# Side-chain swaps in a minibinder for shikimate kinase

The target was shikimate kinase from unclassified Bacteroidales.

Target sequence: MPESFEHVPKTSACLWHKKHSVKFRKRFGKNKRKKEKTYICAHKRTRMKRIFLIGYMAAGKTTIGRILAKQTSLSFIDLDRYVEGRYHKTIGMIFEEKGEEGFRRLEQAMLHEVGMFENVLISTGGGTPCHFDNMDFMNEAGTTVYLKVSAEELANRLEMSKTLRPVLQGRSGAELKAFVIESLAAREAFYNRAAHVFDAEEITTAKDLIVERLLV

Starting binder: SPVDYDKVFEDFMDDYKKDFIDEDLFKDVYEFMREPLDDLLEMTGKNISKEELLFMLRMQGSFNLQVLREN

Backbone model:
Amino acid sequence: MPESFEHVPKTSACLWHKKHSVKFRKRFGKNKRKKEKTYICAHKRTRMKRIFLIGYMAAGKTTIGRILAKQTSLSFIDLDRYVEGRYHKTIGMIFEEKGEEGFRRLEQAMLHEVGMFENVLISTGGGTPCHFDNMDFMNEAGTTVYLKVSAEELANRLEMSKTLRPVLQGRSGAELKAFVIESLAAREAFYNRAAHVFDAEEITTAKDLIVERLLV
Amino acid sequence: SPVDYDKVFEDFMDDYKKDFIDEDLFKDVYEFMREPLDDLLEMTGKNISKEELLFMLRMQGSFNLQVLREN
């Protein structure tokens, strides 16, 4: 599944959605259909899914999220890729131009935008829950799922990763583990505010449990 | 082979129908959704991928259900 729209620029997608949403509300809105539409909502529970995956880097949010979305016919959104596609810049370029606070404001705005979609599974950034009222927003807008992985396993995954992550500053071994322990401890109070917590030490097991318990 | 946009739309609408109890309302919403589809195909020159099309349809479909639920 493409993370950015190859053939539909994000700005064109937003305008298209706004156009047809205005038309839909005009034709089917509250005051025109109130007395005639008593039964529409009986089957909404499973089709109203808006799932936010929360967790530290290397917790498997994007990997598990793509698999779950494909298996359950939910639309997958990677919030970082959504921000990049919306602004036509990498996260790194946005940080360089606007600083961290500028990025976090853009991230918040895009979180609110995707929080209007239904039947989506959204992989959030590791820092997304830790800023502004983002956890409150996500808990009100949908179902939050913390993919919990021990700091030791996270450090192992990060050490084995070929991806360079500047925030890690070249740390390895015991130094990397210590960094992850401290960093995760600082963030976990936010992550634990999720509505659901799954042990994601084993990605395949976590994927299967989430489908069974939440996405039936 | 090229994407069969009518089949993708019909498969989406068959799944979308499961969110409706009122079949007459669904028929009205089905007919409404033809314009958004045609608009997407025109906008992309019929060069939209199946995945992109499904995402767009699901996004609009989700908003539509939100509006109907407000009633």

All structures and binding outcomes described here were predicted by computation, and none was measured.

## The first loop and the helical faces

The first variant, F20Y, altered a binder loop residue that rested against target I40. Predicted binding was about unchanged, and the starting design remained the parent. The tyrosine held no steady contact, suggesting that this position's packing contributed little.

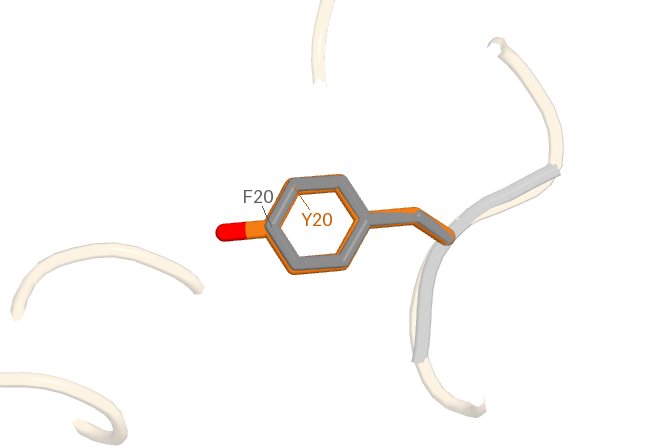
F20Y, with the old side chain (gray) overlaid on the new pose (orange); target residues, blue elsewhere, are too distant to be drawn. Dashes in these pictures mark polar contacts in a single prediction; the text follows the consensus of the predictions, so the two can differ.

E35A+F55W changed helices 2 and 3. Binder E35 had touched target H20 and formed a salt bridge with K23, while binder F55 met target F5 and F117. The variant ranked lower and was dropped. It could not be placed confidently, so either the lost charge or the larger ring may have been responsible.

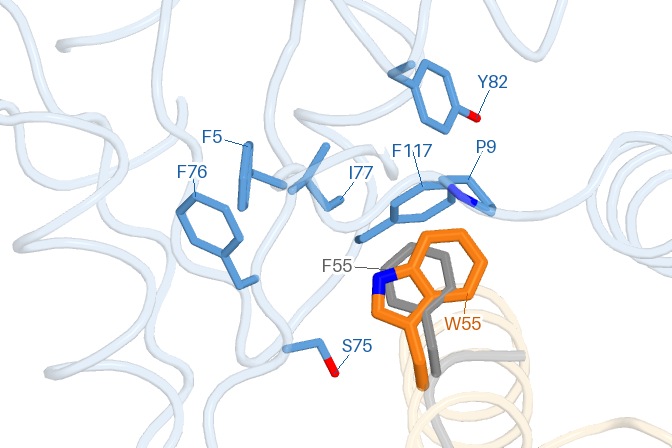
F55W among target F5, P9, S75, F76, I77, Y82 and F117.

L40F+M56I replaced two helical residues lying against target W16, with binder M56 also reaching target A13. The pair came out behind the parent in the prediction. No reliable binding mode emerged; a rigid ring or branched side chain may have fitted poorly around the tryptophan.

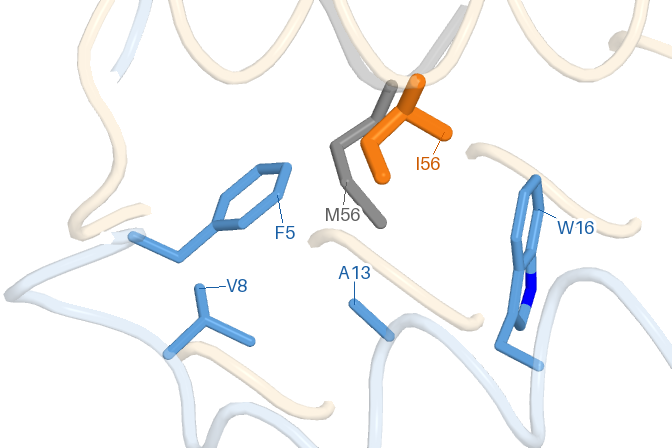
M56I beside target F5, V8, A13 and W16.

In I21R+S62N, the loop isoleucine had contacted target Y39, and the helix 3 serine had only grazed target E118. This variant ranked higher and became the parent. Binder R21 made a backbone-to-backbone hydrogen bond with target Y39, while binder N62 met target S73 and hydrogen-bonded to S75. The amide plausibly reached polar partners that serine could not, although neither swap was tested alone.

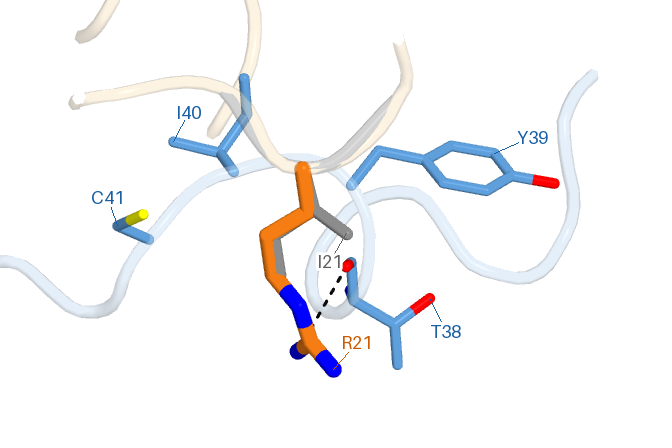
I21R near target T38, Y39, I40 and C41, with the old binder overlaid on the new pose.

## The ends of helix 3

E52I+N71Q changed opposite ends of helix 3. Binder E52 had touched target P2, F5 and H7, with hydrogen bonds to E6 and H7; binder N71 had bonded to the backbone of target F28. Predicted binding was far stronger, and both swaps were kept. Binder I52 lay against a different patch, target Y82, G85 and R86. Binder Q71 hydrogen-bonded with target F28, K30 and K37 and contacted G29 and K34. Nonpolar packing, the longer amide's reach, or both could explain the gain.

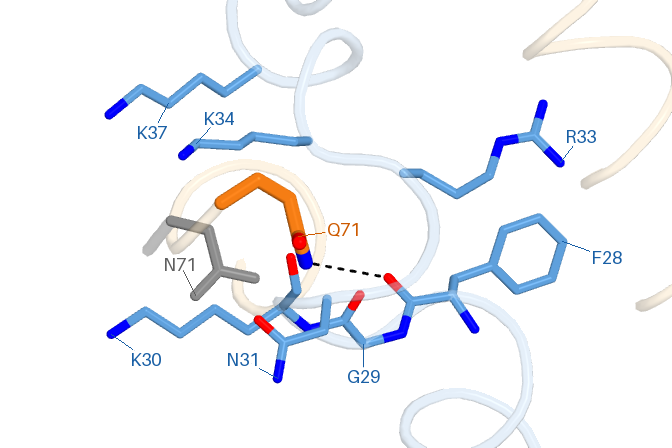
N71Q with target F28, G29, K30, N31, K34 and K37.

L68F+R69L altered neighbors that both touched target I40. The leucine also met target F24 and F28, and the arginine hydrogen-bonded to target H43 and the C41 backbone. By the model, the variant was far less likely to bind than its parent. Its placement was uncertain, but leucine cannot make arginine's side-chain hydrogen bonds, and phenylalanine may have crowded the target's rings.

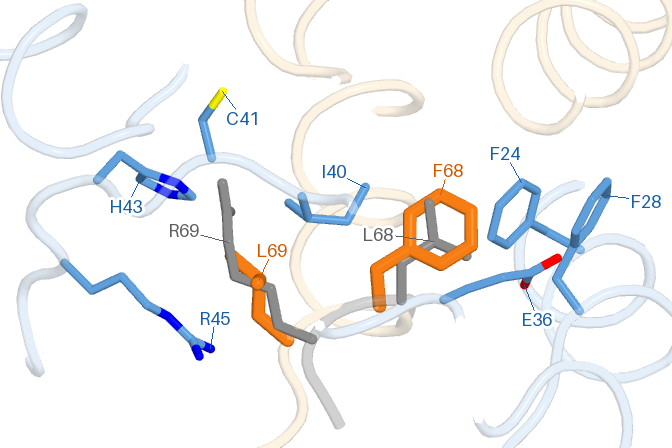
L68F+R69L overlaid on the parent's pose, near target F24, F28, I40, C41 and H43.

## Helix 2 and the middle of helix 3

P36A replaced a helix 2 proline that sat against target W16 and H20. It ranked far lower and was discarded. Alanine retained both contacts and the backbone hydrogen bond to W16, but binder E35 traded its salt bridge from target K23 to R27, and binder D39 lost target W16. Proline may have shaped the helix so as to position these neighbors.

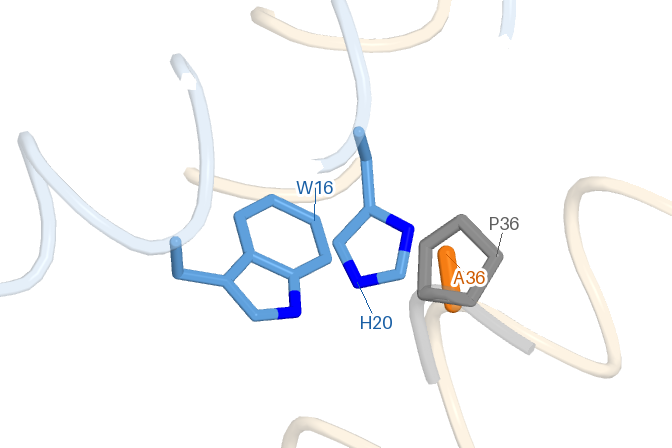
P36A beside target W16 and H20.

Before F32V+N62Q, binder F32 had contacted target K23, F24 and F28, and binder N62 had hydrogen-bonded to target S73 and S75. The variant was predicted to bind far worse than the parent. Valine kept the aromatic partners and met target R27 instead of K23, while glutamine had no lasting contact. Reduced hydrophobic bulk and an overlong amide were both plausible causes.

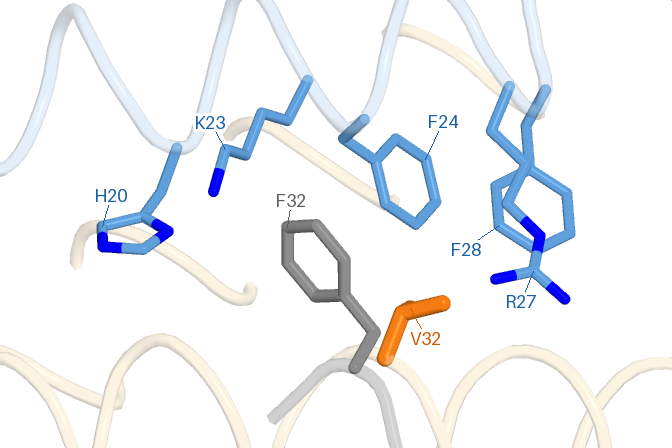
F32V among target H20, K23, F24, R27 and F28.

T44K+S49L involved a helix 2 threonine that brushed target V8 and a loop serine next to target G85. It came out far behind the parent in the prediction. No dependable complex was obtained, and the sparse original contacts did not explain the loss.

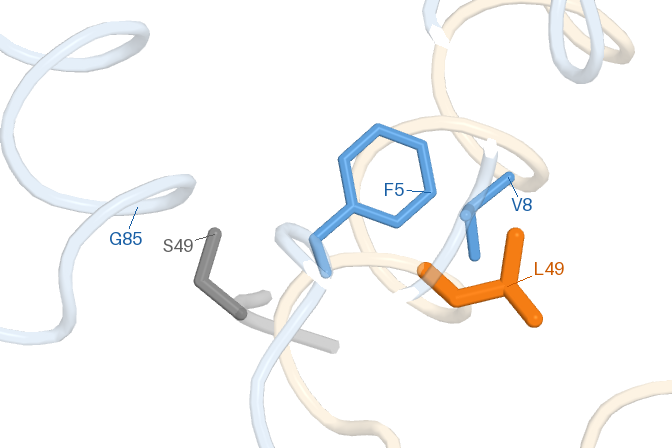
S49L overlaid on the parent's pose, near target F5, V8 and G85.

R58Q changed a helix 3 arginine that leaned on target S75. The variant was predicted to bind better and became the parent. Glutamine preserved that contact and added a hydrogen bond to the backbone of target F76. A shorter, neutral amide probably suited this strand, since it can both donate and accept hydrogen bonds.

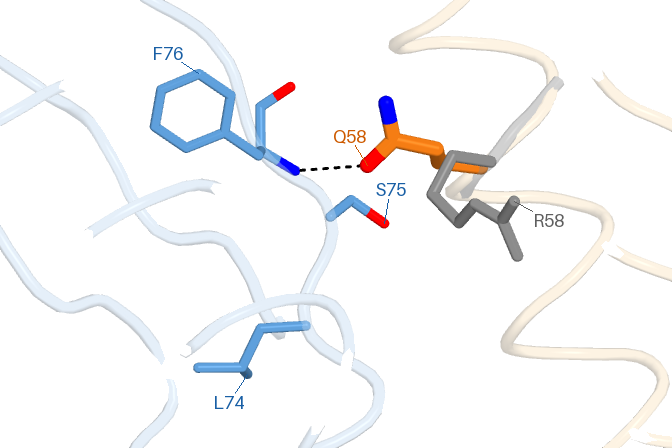
R58Q alongside target L74, S75 and F76.

E35Y removed the helix 2 glutamate that touched target H20 and paired with K23. Predicted binding was far weaker, so the parent stayed. The model found no convincing arrangement. Together with the earlier variant containing E35A, this suggested that the lysine-bearing target helix favored an acidic partner here.

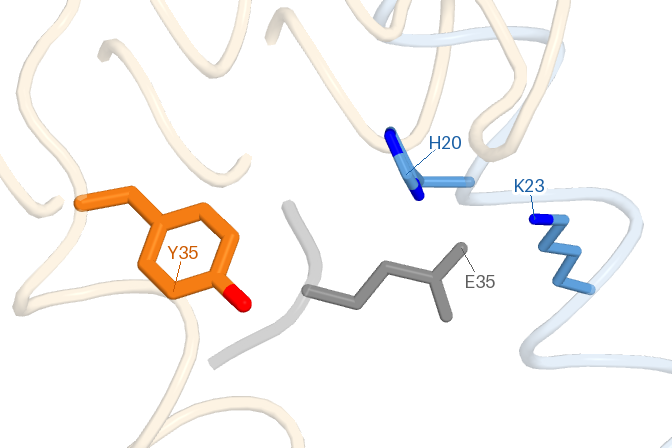
E35Y overlaid on the parent's pose, beside target H20 and K23.

## Contacts with the target's basic helix and strand

E70F replaced the glutamate near the end of helix 3 that formed a salt bridge with target R25. It ranked far lower than the parent. The ring lay against target R45 instead, which apparently did not compensate for the lost charge pair.

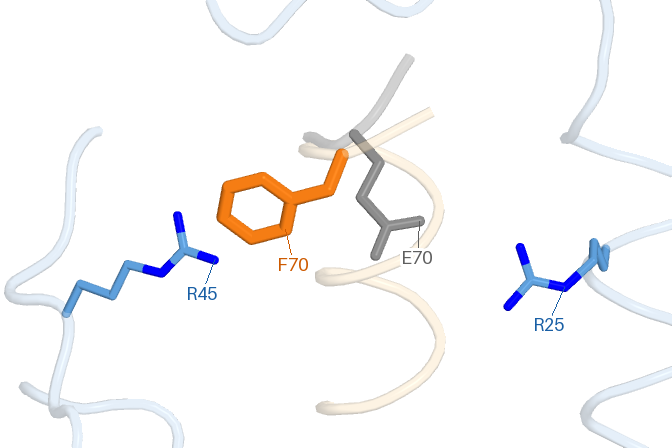
E70F with target R25 and R45.

N62R exchanged the asparagine bonded to target S75 and the S73 backbone. The model rated it far less likely to bind, and asparagine was retained. Arginine touched target S73, L74 and S75 but hydrogen-bonded to the L74 backbone. Farther away, binder D15 lost its salt bridge with target K70, and binder D19 its bonds to target C41 and H43. Like glutamine, arginine may have been too long for this site.

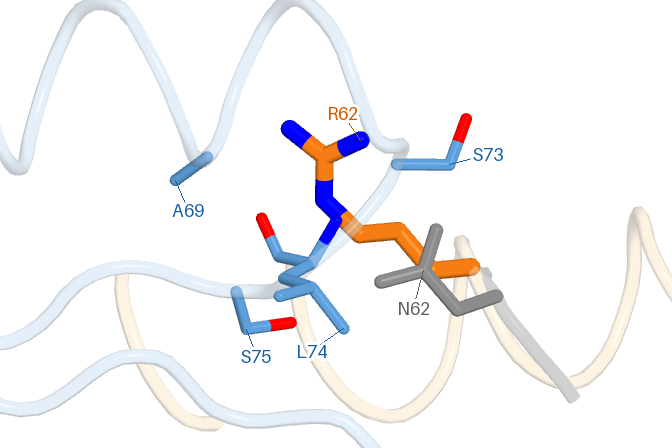
N62R near target A69, S73, L74 and S75.

F32L+E51H changed the helix 2 ring against target K23, F24 and F28 and the helix 3 glutamate against target R81. The pair fell far behind the parent in the prediction. Histidine still met R81, while leucine, like valine, shifted from K23 to R27. This hinted at a preference for an aromatic ring at binder position 32, though both tests included a second swap.

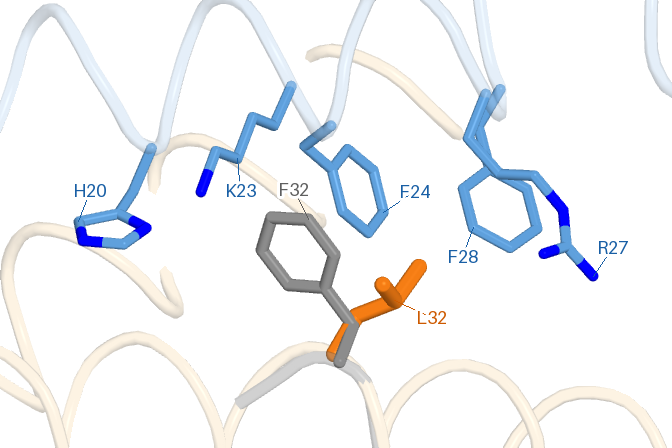
F32L among target H20, K23, F24, R27 and F28.

## The tryptophan patch and flanking loops

In Q60R+Q71Y, binder Q60 had lain against target W16 and H20, and the terminal glutamine had touched target N31 and bonded to the G29 backbone. Predicted binding was far weaker than the parent's. The complex was too uncertain to assign contacts. Positive charge beside the target's basic helix, or loss of the terminal side-chain amide, could have contributed.

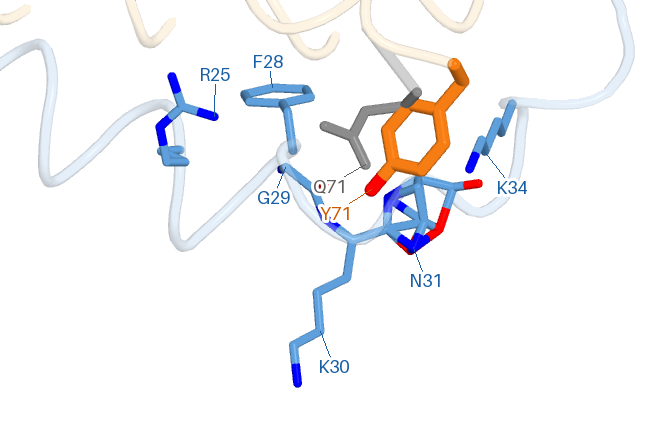
Q71Y overlaid on the parent's pose, near target R25, F28, G29, K30, N31 and K34.

D24K reversed the charge of a helix 2 residue with no persistent target contact. It ranked far lower and was not kept. Lysine also found no partner, so direct contacts did not explain the result, although binder Q58 and L65 lost packing with target S75 and I40, respectively. Longer-range repulsion from the target's many lysines and arginines was one possibility.

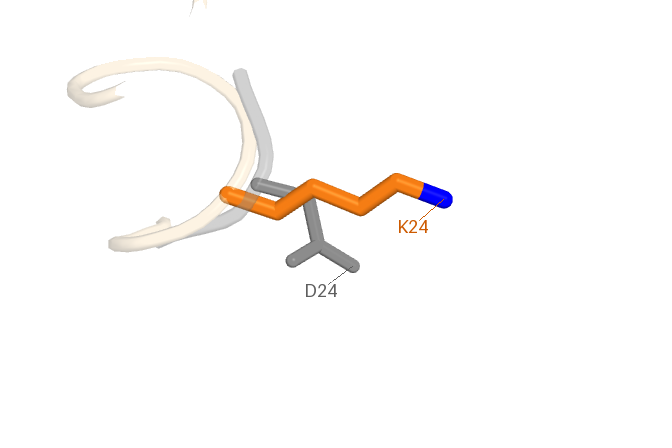
D24K, with no target residue near enough to be drawn.

R21I+M43I restored the original loop residue and changed helix 2. Binder R21 had contacted target T38, Y39 and C41, and binder M43 had met target S12 and W16. The variant was predicted to bind far worse than the parent. Binder I21 kept the backbone bond to target Y39, so that bond did not require arginine, while binder I43 only skimmed target W16. Reduced coverage of the tryptophan was a plausible cause, but could not be separated from losing arginine.

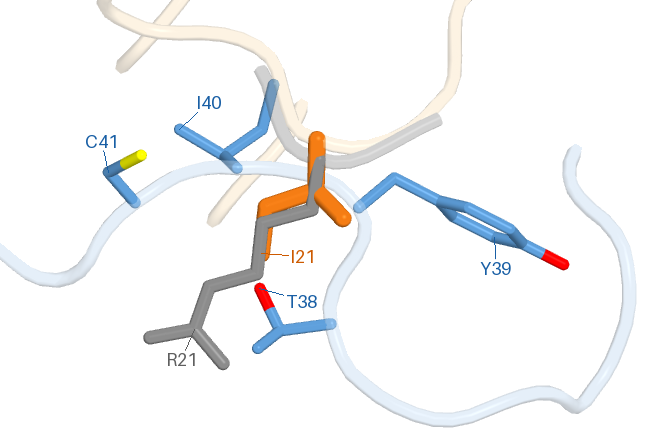
R21I beside target T38, Y39, I40 and C41.

## The whole interface

The best design carried I21R+E52I+R58Q+S62N+N71Q and ranked far higher than the start.

Final binder: SPVDYDKVFEDFMDDYKKDFRDEDLFKDVYEFMREPLDDLLEMTGKNISKEILLFMLQMQGNFNLQVLREQ

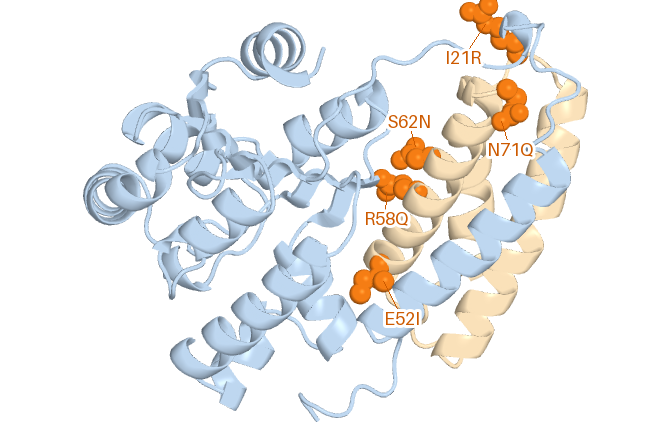
The final complex, with the target pale blue, the binder pale orange and side chains that differ from the start as orange spheres.

The predictions favored a hydrophobic face bordered by acids along the target's basic helix. Binder P36, L40, M43 and M56 surrounded target W16, and binder V29, F32 and L68 covered target F24 and F28. Binder E35, D39 and E70 paired with target K23, K19 and R25, respectively.

Along the target strand around S75, the predictions favored neutral amides, glutamine at binder position 58 and asparagine at 62. Nonpolar binder I52 and F55 met target Y82, while binder R21 and Q71 engaged target Y39 and G29. Of the retained swaps, only R58Q showed its benefit alone.

Single swaps argued against removing the binder's proline at 36, replacing its acids at 35 or 70 with rings, or introducing lysine at 24 or arginine at 62. Paired swaps argued, less specifically, against shrinking binder F32 or reshaping the side chains around target W16.